Nanobody designs against a heme utilization protein

Target, a heme utilization protein (possibly one domain of it): MEATMIRQAAVVLAAVGSVMAAGMAQAASFDGNWSVLLTTSKGNCDKAYRFPVLVSGGRISYAGQSGATAQGGVNPSGQVSARFARGGDTLAASGRVKGDFGMGTWQSPTRECAGSWTAEKR

Starting nanobody, numbered sequentially along the chain: QVQLQESGGGLVQAGGSLRLSCAASGNTSYILRMGWYRQAPGKEREFVAGILDDGNTRYADSVKGRFTISRDNAKNTVYLQMNSLKPEDTAVYYCAVVKLRSPGSLDFDQYWGQGTQVTVSS

Backbone model:
Amino acid sequence: MEATMIRQAAVVLAAVGSVMAAGMAQAASFDGNWSVLLTTSKGNCDKAYRFPVLVSGGRISYAGQSGATAQGGVNPSGQVSARFARGGDTLAASGRVKGDFGMGTWQSPTRECAGSWTAEKR
Amino acid sequence: QVQLQESGGGLVQAGGSLRLSCAASGNTSYILRMGWYRQAPGKEREFVAGILDDGNTRYADSVKGRFTISRDNAKNTVYLQMNSLKPEDTAVYYCAVVKLRSPGSLDFDQYWGQGTQVTVSS
């Protein structure tokens, strides 16, 4: 991504070109609002929990009302790595997105729970 | 290797109802999610509704309470019951399926139907 942006000054694409958006698109193509469903397979956490996230420039942020924070992102190939925190609870998630769908696994060492997630772009 | 065939579209008066169907054929093993997207002229394709293999559903805010998604796993068929239709619902509706490449894998592919036109007259 950074190398592509450096080439923007020399290439037909990108910042002002009508075609450039495609050359940087993988991270940006996942940008938007996503609905994430967590499903618990291990531990006593809620069986299912749905919350919104925002992906912007490949970076993930929490978009719900609970005051959680998020770190992490989606790389150009669609690989997801994220951590969410609220108070003393933490959750780590990993997986993949393609097009308008994503899935993966999550774990929370502080809650001693784990499971899977799916995501659908809004 | 999944082929999707939508049916049930057409012209309907505002306030009316339609029921869309989409049957999956070919290699239908490990279908995780079936869903519907729509694209109005000049707009980007948007999510409408989705249903996972465990029955968990999600709807776009604009259709909640009016549309109902269901699936018959034995027939690999997803349905969208669309009630109280509005002119804003006019679009091509696309069936979409997410299929895992193997059980327990994070590798998945998304398949799309050719679309069916829904037109709601005022």

Every structure and binding effect described here is a computational prediction, not a measurement.

1. R33L and R58L replace two arginines of the starting binder, the first reference. Arg33 in CDR1 lies against target Phe101, Arg58 in CDR2 touches target Ser35 near Arg50, and both form salt bridges with target Glu120. The binder bearing these mutations is predicted to underperform the reference. It has no reliable pose, perhaps because leucine cannot supply either salt bridge.

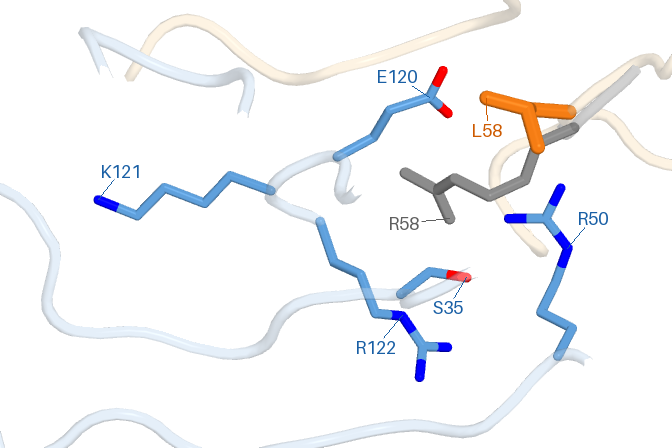
R58L on the reference pose near target Ser35, Arg50 and Glu120, with the old side chain gray, the new one orange and target residues blue. The close-ups each come from a single predicted structure, whose polar contacts are dashed; some don't hold up in repeat predictions, and the text doesn't count them.

2. D54N, N56D and R58Y all fall in CDR2. Asp54 has no steady contact, Asn56 touches target Leu37 and hydrogen-bonds to Arg50, and Arg58 pairs with target Glu120. Predicted recognition of the target is far better, and this design becomes the reference. Asp56 forms a salt bridge with target Arg50, Tyr58 rests on Glu120 and Arg122, and Asn54 only grazes the target. Binder Arg33 switches from target Glu120 to Asp100, while binder Leu52 settles against Glu120. Placing a negative charge beside Arg50 and removing a positive one plausibly helps, though no mutation is isolated.

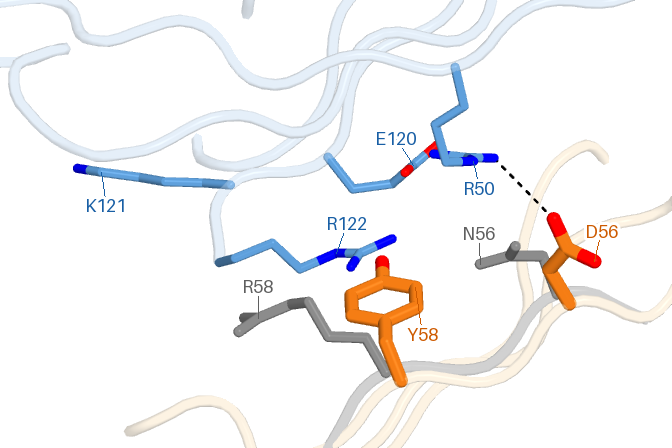
R58Y and N56D near target Arg50, Glu120 and Arg122.

3. L52F, Y58F and V98I alter three packing residues: Leu52 against target Glu120, Tyr58 against Glu120 and Arg122, and CDR3's Val98 against Phe101. The takeaway is that predicted binding deteriorates sharply. No dependable pose emerges, and the added bulk at 52 or 98 and the missing hydroxyl at 58 are all possible causes.

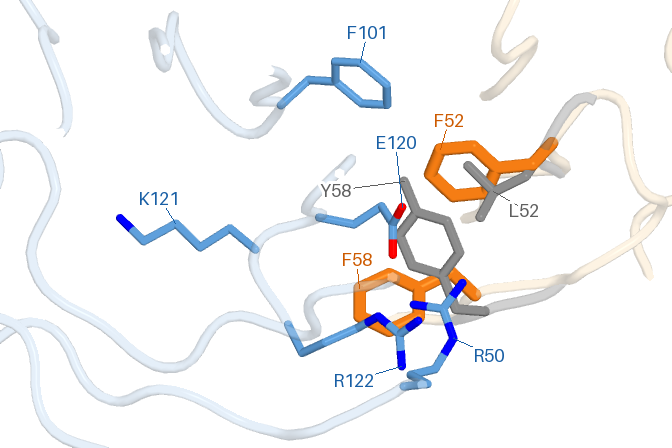
Y58F and L52F on the reference pose near target Arg50, Phe101 and Glu120.

4. Y58R restores the original arginine where tyrosine covers target Glu120 and Arg122. It comes with R101S and S102G in CDR3, where Arg101 sits near the like-charged target Lys98 and Ser102 has no lasting contact. Modelled with the target, this variant is seemingly a much weaker binder. Its placement is uncertain; losing the ring or loosening CDR3 could outweigh any relief of repulsion.

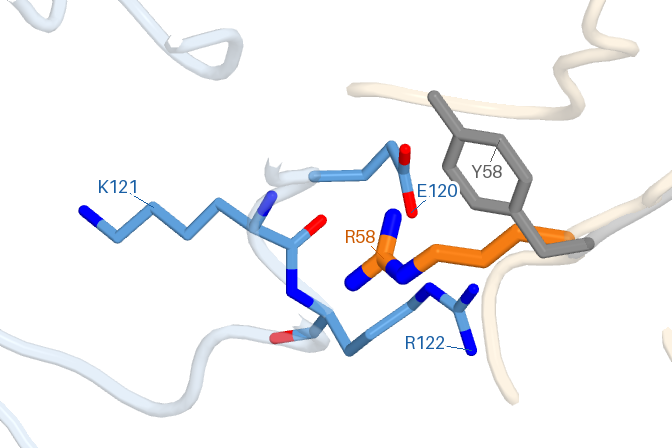
Y58R on the reference pose near target Glu120, Lys121 and Arg122.

5. V98M lengthens the CDR3 side chain that meets target Phe101. The computed verdict is strongly detrimental. The model cannot place the binder with confidence, which suggests that this spot suits a compact side chain better than a long, flexible one.

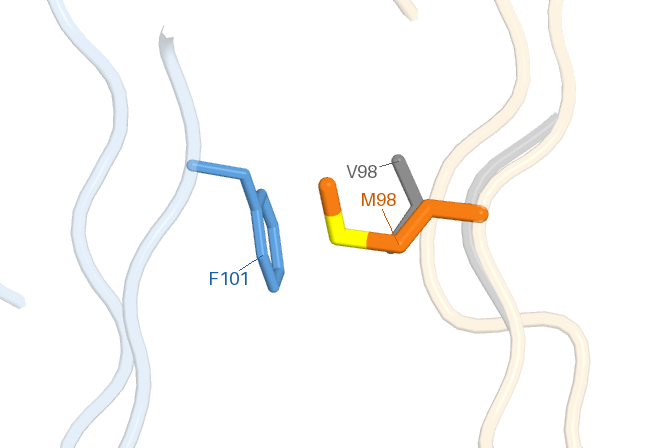
V98M on the reference pose beside target Phe101.

6. Y58E puts an acid in place of the ring lying on target Glu120 and Arg122. The binder bearing it is expected to fall short of the reference. The pose shifts, and Glu58 forms salt bridges with target Arg50 and Arg122 and a hydrogen bond to Ser35, but also approaches the like-charged Glu120. Binder Arg33 and Tyr37 lose their bonds to target Asp100, although binder Arg45 gains one. The new charge pairs apparently do not repay the lost packing and rearrangement.

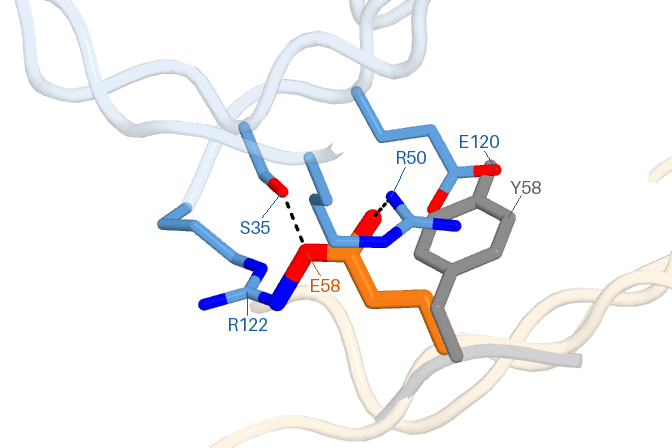
Y58E near target Ser35, Arg50, Glu120 and Arg122.

7. L52S and D109A shrink Leu52, which leans on target Glu120, and CDR3's Asp109, which forms a salt bridge with target Lys98. In this variant, predicted recognition is far poorer. Ser52 hydrogen-bonds to Glu120, and Ala109 hardly reaches Lys98. One hydrogen bond seems a poor exchange for nonpolar packing and a charge pair, but the two effects cannot be separated.

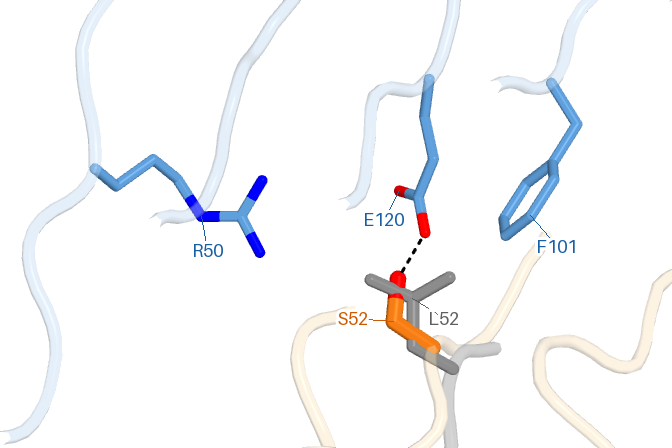
L52S near target Arg50, Phe101 and Glu120.

8. L100M and L106T change two CDR3 leucines. Leu100 contacts target Met103, while Leu106 only brushes Met103 and Thr105. Here predicted binding improves, and the design becomes the reference. Met100 keeps the Met103 contact, Thr106 nestles against target Gly104, and binder Asp107 takes over the Lys98 salt bridge from Asp109. The shorter threonine may let the loop sit closer to the target strand, though either mutation could be responsible.

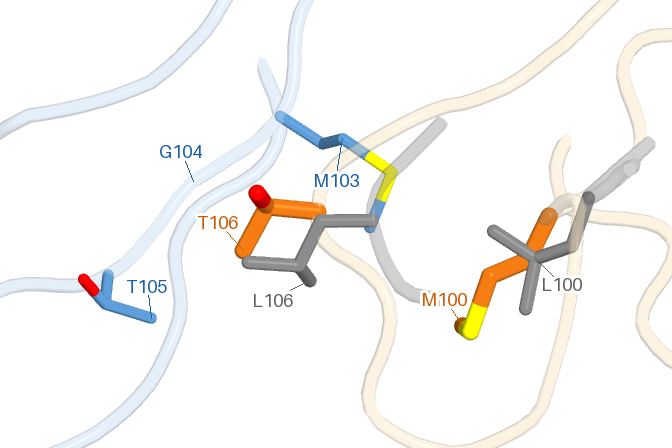
L106T and L100M near target Met103, Gly104 and Thr105.

9. F108V removes a CDR3 ring that contacts target Val97, Lys98, Phe101, Gly102 and Met103, at a residue that also makes a backbone hydrogen bond to Lys98. The modelled variant appears to be a much weaker binder. No trustworthy pose remains. Valine is probably too small to span this patch, so hydrophobicity alone seems insufficient.

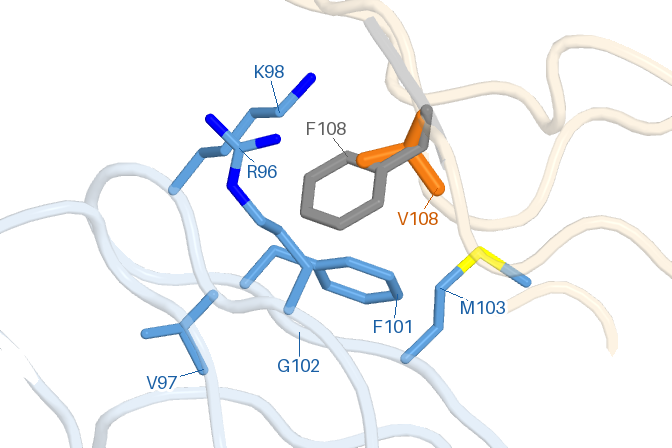
F108V on the reference pose near target Val97, Lys98, Phe101 and Met103.

10. Y58N puts a small amide where tyrosine packs against target Glu120 and Arg122. The prediction rates it detrimental. In a shifted pose, Asn58 touches target Arg50 and hydrogen-bonds to Glu120, while binder Asp107 loses its salt bridge to Lys98. A polar contact again seems unable to replace the broad ring.

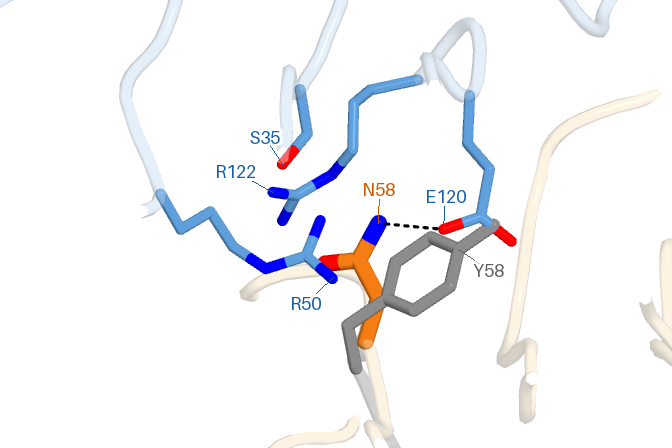
Y58N near target Ser35, Arg50, Glu120 and Arg122.

11. Y58G removes the side chain over target Glu120 and Arg122 altogether. This binder is predicted to underperform the reference by a wide margin. Gly58 scarcely meets Arg122, the pose moves, and the salt bridges from binder Arg33 to target Asp100 and binder Asp107 to target Lys98 are lost. The tyrosine probably helps set the orientation of the whole binder.

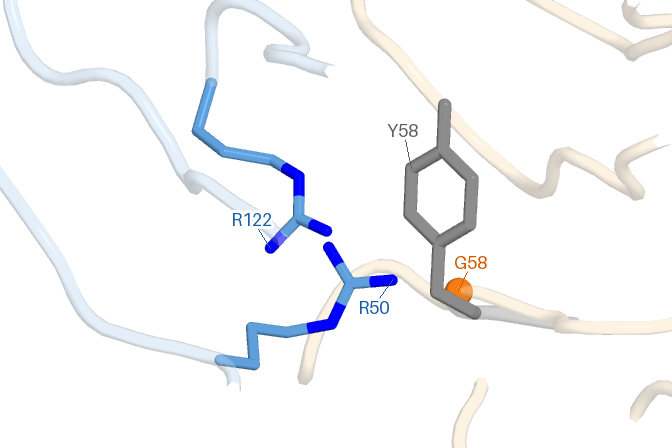
Y58G near target Arg50 and Arg122.

12. R33S, F108A and D109F come together. Arg33 pairs with target Asp100 and touches Phe101, Phe108 covers the target patch from Val97 to Met103, and Asp109 now only skims Lys98. Computed recognition is far poorer, with no convincing pose. Two well-connected side chains are lost at once, and a ring at 109 apparently cannot make up for them.

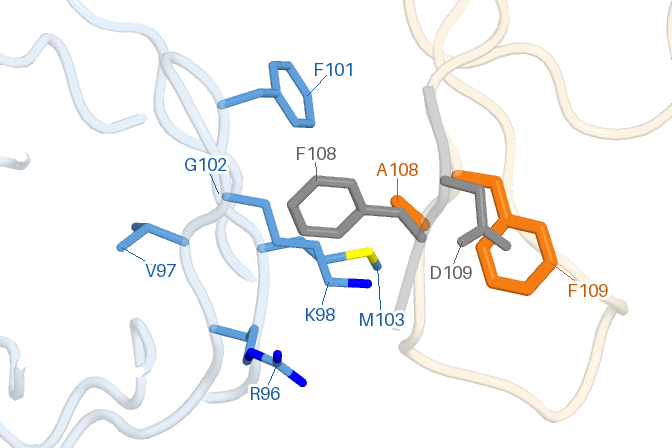
F108A and D109F on the reference pose near target Lys98, Phe101 and Met103.

13. N54D and Y58N change Asn54, which lightly touches target Leu37 and Arg50, and Tyr58, which rests on Glu120 and Arg122. The upshot is a steep fall in predicted binding. Asp54 makes no steady contact, Asn58 meets Arg50 and hydrogen-bonds to Glu120, and binder Arg33 and Tyr37 lose their bonds to target Asp100. The drop exceeds that for Y58N alone, hinting that Asn54 matters, though its slight contacts do not explain why.

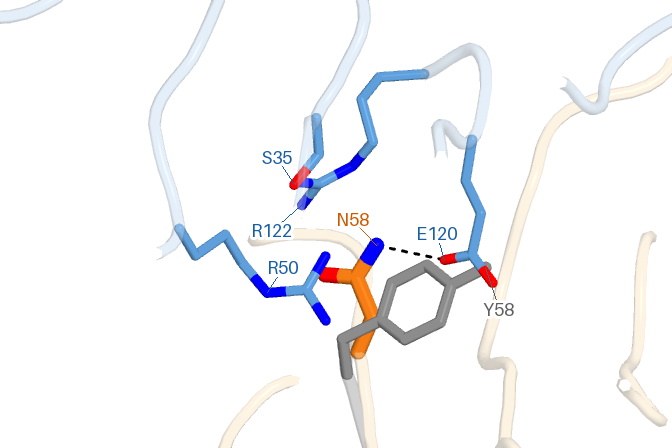
Y58N near target Ser35, Arg50, Glu120 and Arg122.

14. D53W puts a large aromatic side chain at a CDR2 position with no steady target contact. Modelled in the complex, the variant is seemingly a stronger binder, and it becomes the reference. Trp53 lies against target Leu37, and binder Asp107 gains a salt bridge with target Arg96. The indole likely covers nonpolar surface that aspartate left unused.

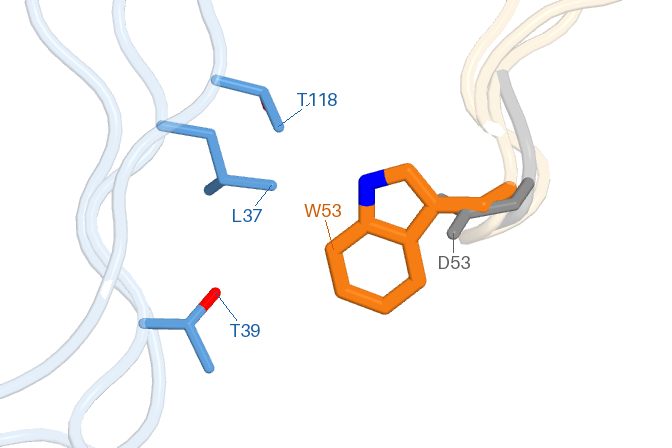
D53W near target Leu37, Thr39 and Thr118.

15. R33L and V98I change two residues that touch target Phe101, with Arg33 also pairing with target Asp100. The computed effect is strongly detrimental, and the pose is unresolved. Leucine cannot keep the salt bridge and isoleucine may crowd Phe101, but neither is tested alone.

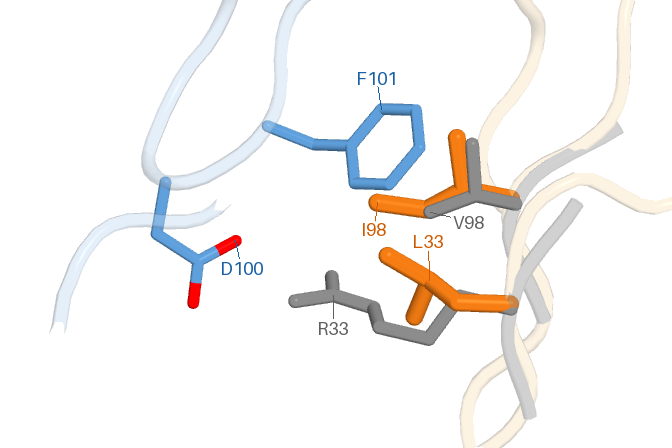
R33L and V98I on the reference pose near target Asp100 and Phe101.

16. R33L and Y58L replace the arginine on target Asp100 and Phe101 and the tyrosine on target Glu120 and Arg122. The binder bearing them is predicted to do far worse than the reference. It finds no reliable pose, perhaps because leucine offers these charged surfaces neither a counter-charge nor a flat ring.

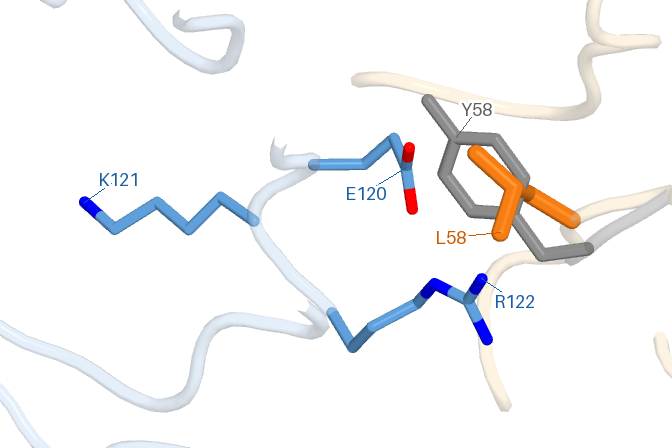
Y58L on the reference pose near target Glu120, Lys121 and Arg122.

17. V98R places a long, charged side chain where valine contacts target Phe101. Predicted recognition is far poorer, and no clear pose is found. As with methionine, length is a likely problem, and burying a charge against the ring may add to the cost.

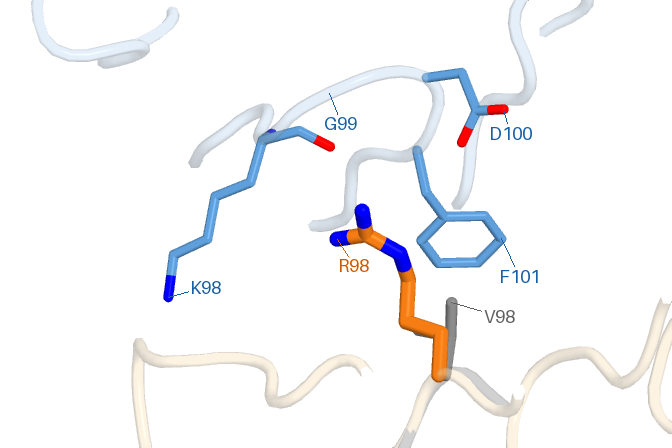
V98R on the reference pose near target Lys98, Asp100 and Phe101.

18. W53H, V98I and F108Y alter the contacts with target Leu37, Phe101 and the Val97-to-Met103 patch, respectively. Predicted binding deteriorates. His53 hardly touches Leu37, Ile98 still meets Phe101, and Tyr108 adds hydrogen bonds to the target backbone at Lys98 and Phe101 but loses Val97. Binder Leu52 also leaves target Glu120. Reduced packing may outweigh the new bonds, though no one mutation can be blamed.

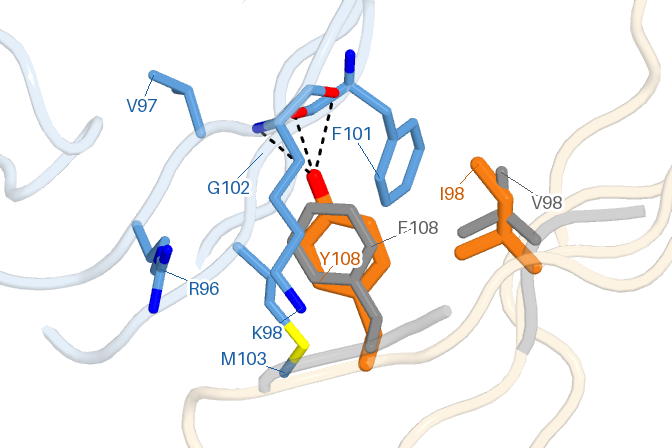
F108Y and V98I near target Val97, Lys98, Phe101 and Met103.

Design 14 is the best overall, with a confidently modelled interface and far better predicted binding than the start. It carries D53W, D54N, N56D, R58Y, L100M and L106T.

Final nanobody: QVQLQESGGGLVQAGGSLRLSCAASGNTSYILRMGWYRQAPGKEREFVAGILWNGDTYYADSVKGRFTISRDNAKNTVYLQMNSLKPEDTAVYYCAVVKMRSPGSTDFDQYWGQGTQVTVSS

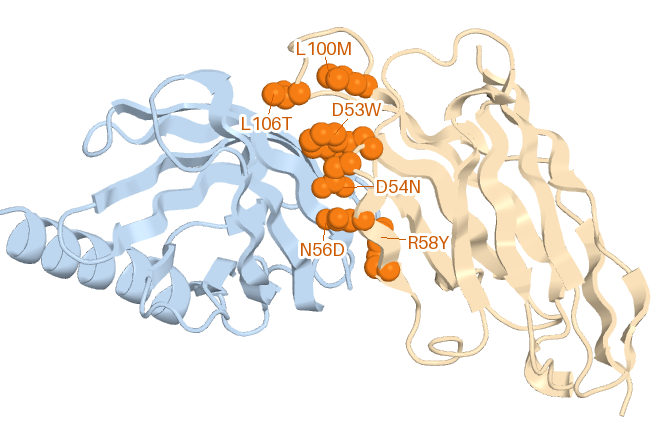
The final complex, with the target pale blue, the binder pale orange and side chains that differ from the start as orange spheres.

The predictions favor a binder that covers the target strands around Phe101 and Met103 with an aromatic ring at 108 and a compact valine at 98, supported by Leu32, Met100 and Thr106. In CDR2 they favor tyrosine at 58 over target Glu120 and Arg122, leucine at 52 beside Glu120, and tryptophan at 53 on target Leu37. Complementary charges complete the interface, on less direct evidence: binder Arg33 to target Asp100, binder Asp56 to target Arg50, and binder Asp107 to target Arg96 and Lys98.

The predictions disfavor shrinking residue 108, placing long side chains at 98, and trading the ring at 58 for a small or acidic residue, even when new polar bonds form. Every design lacking Arg33 also fares worse, though always alongside other mutations.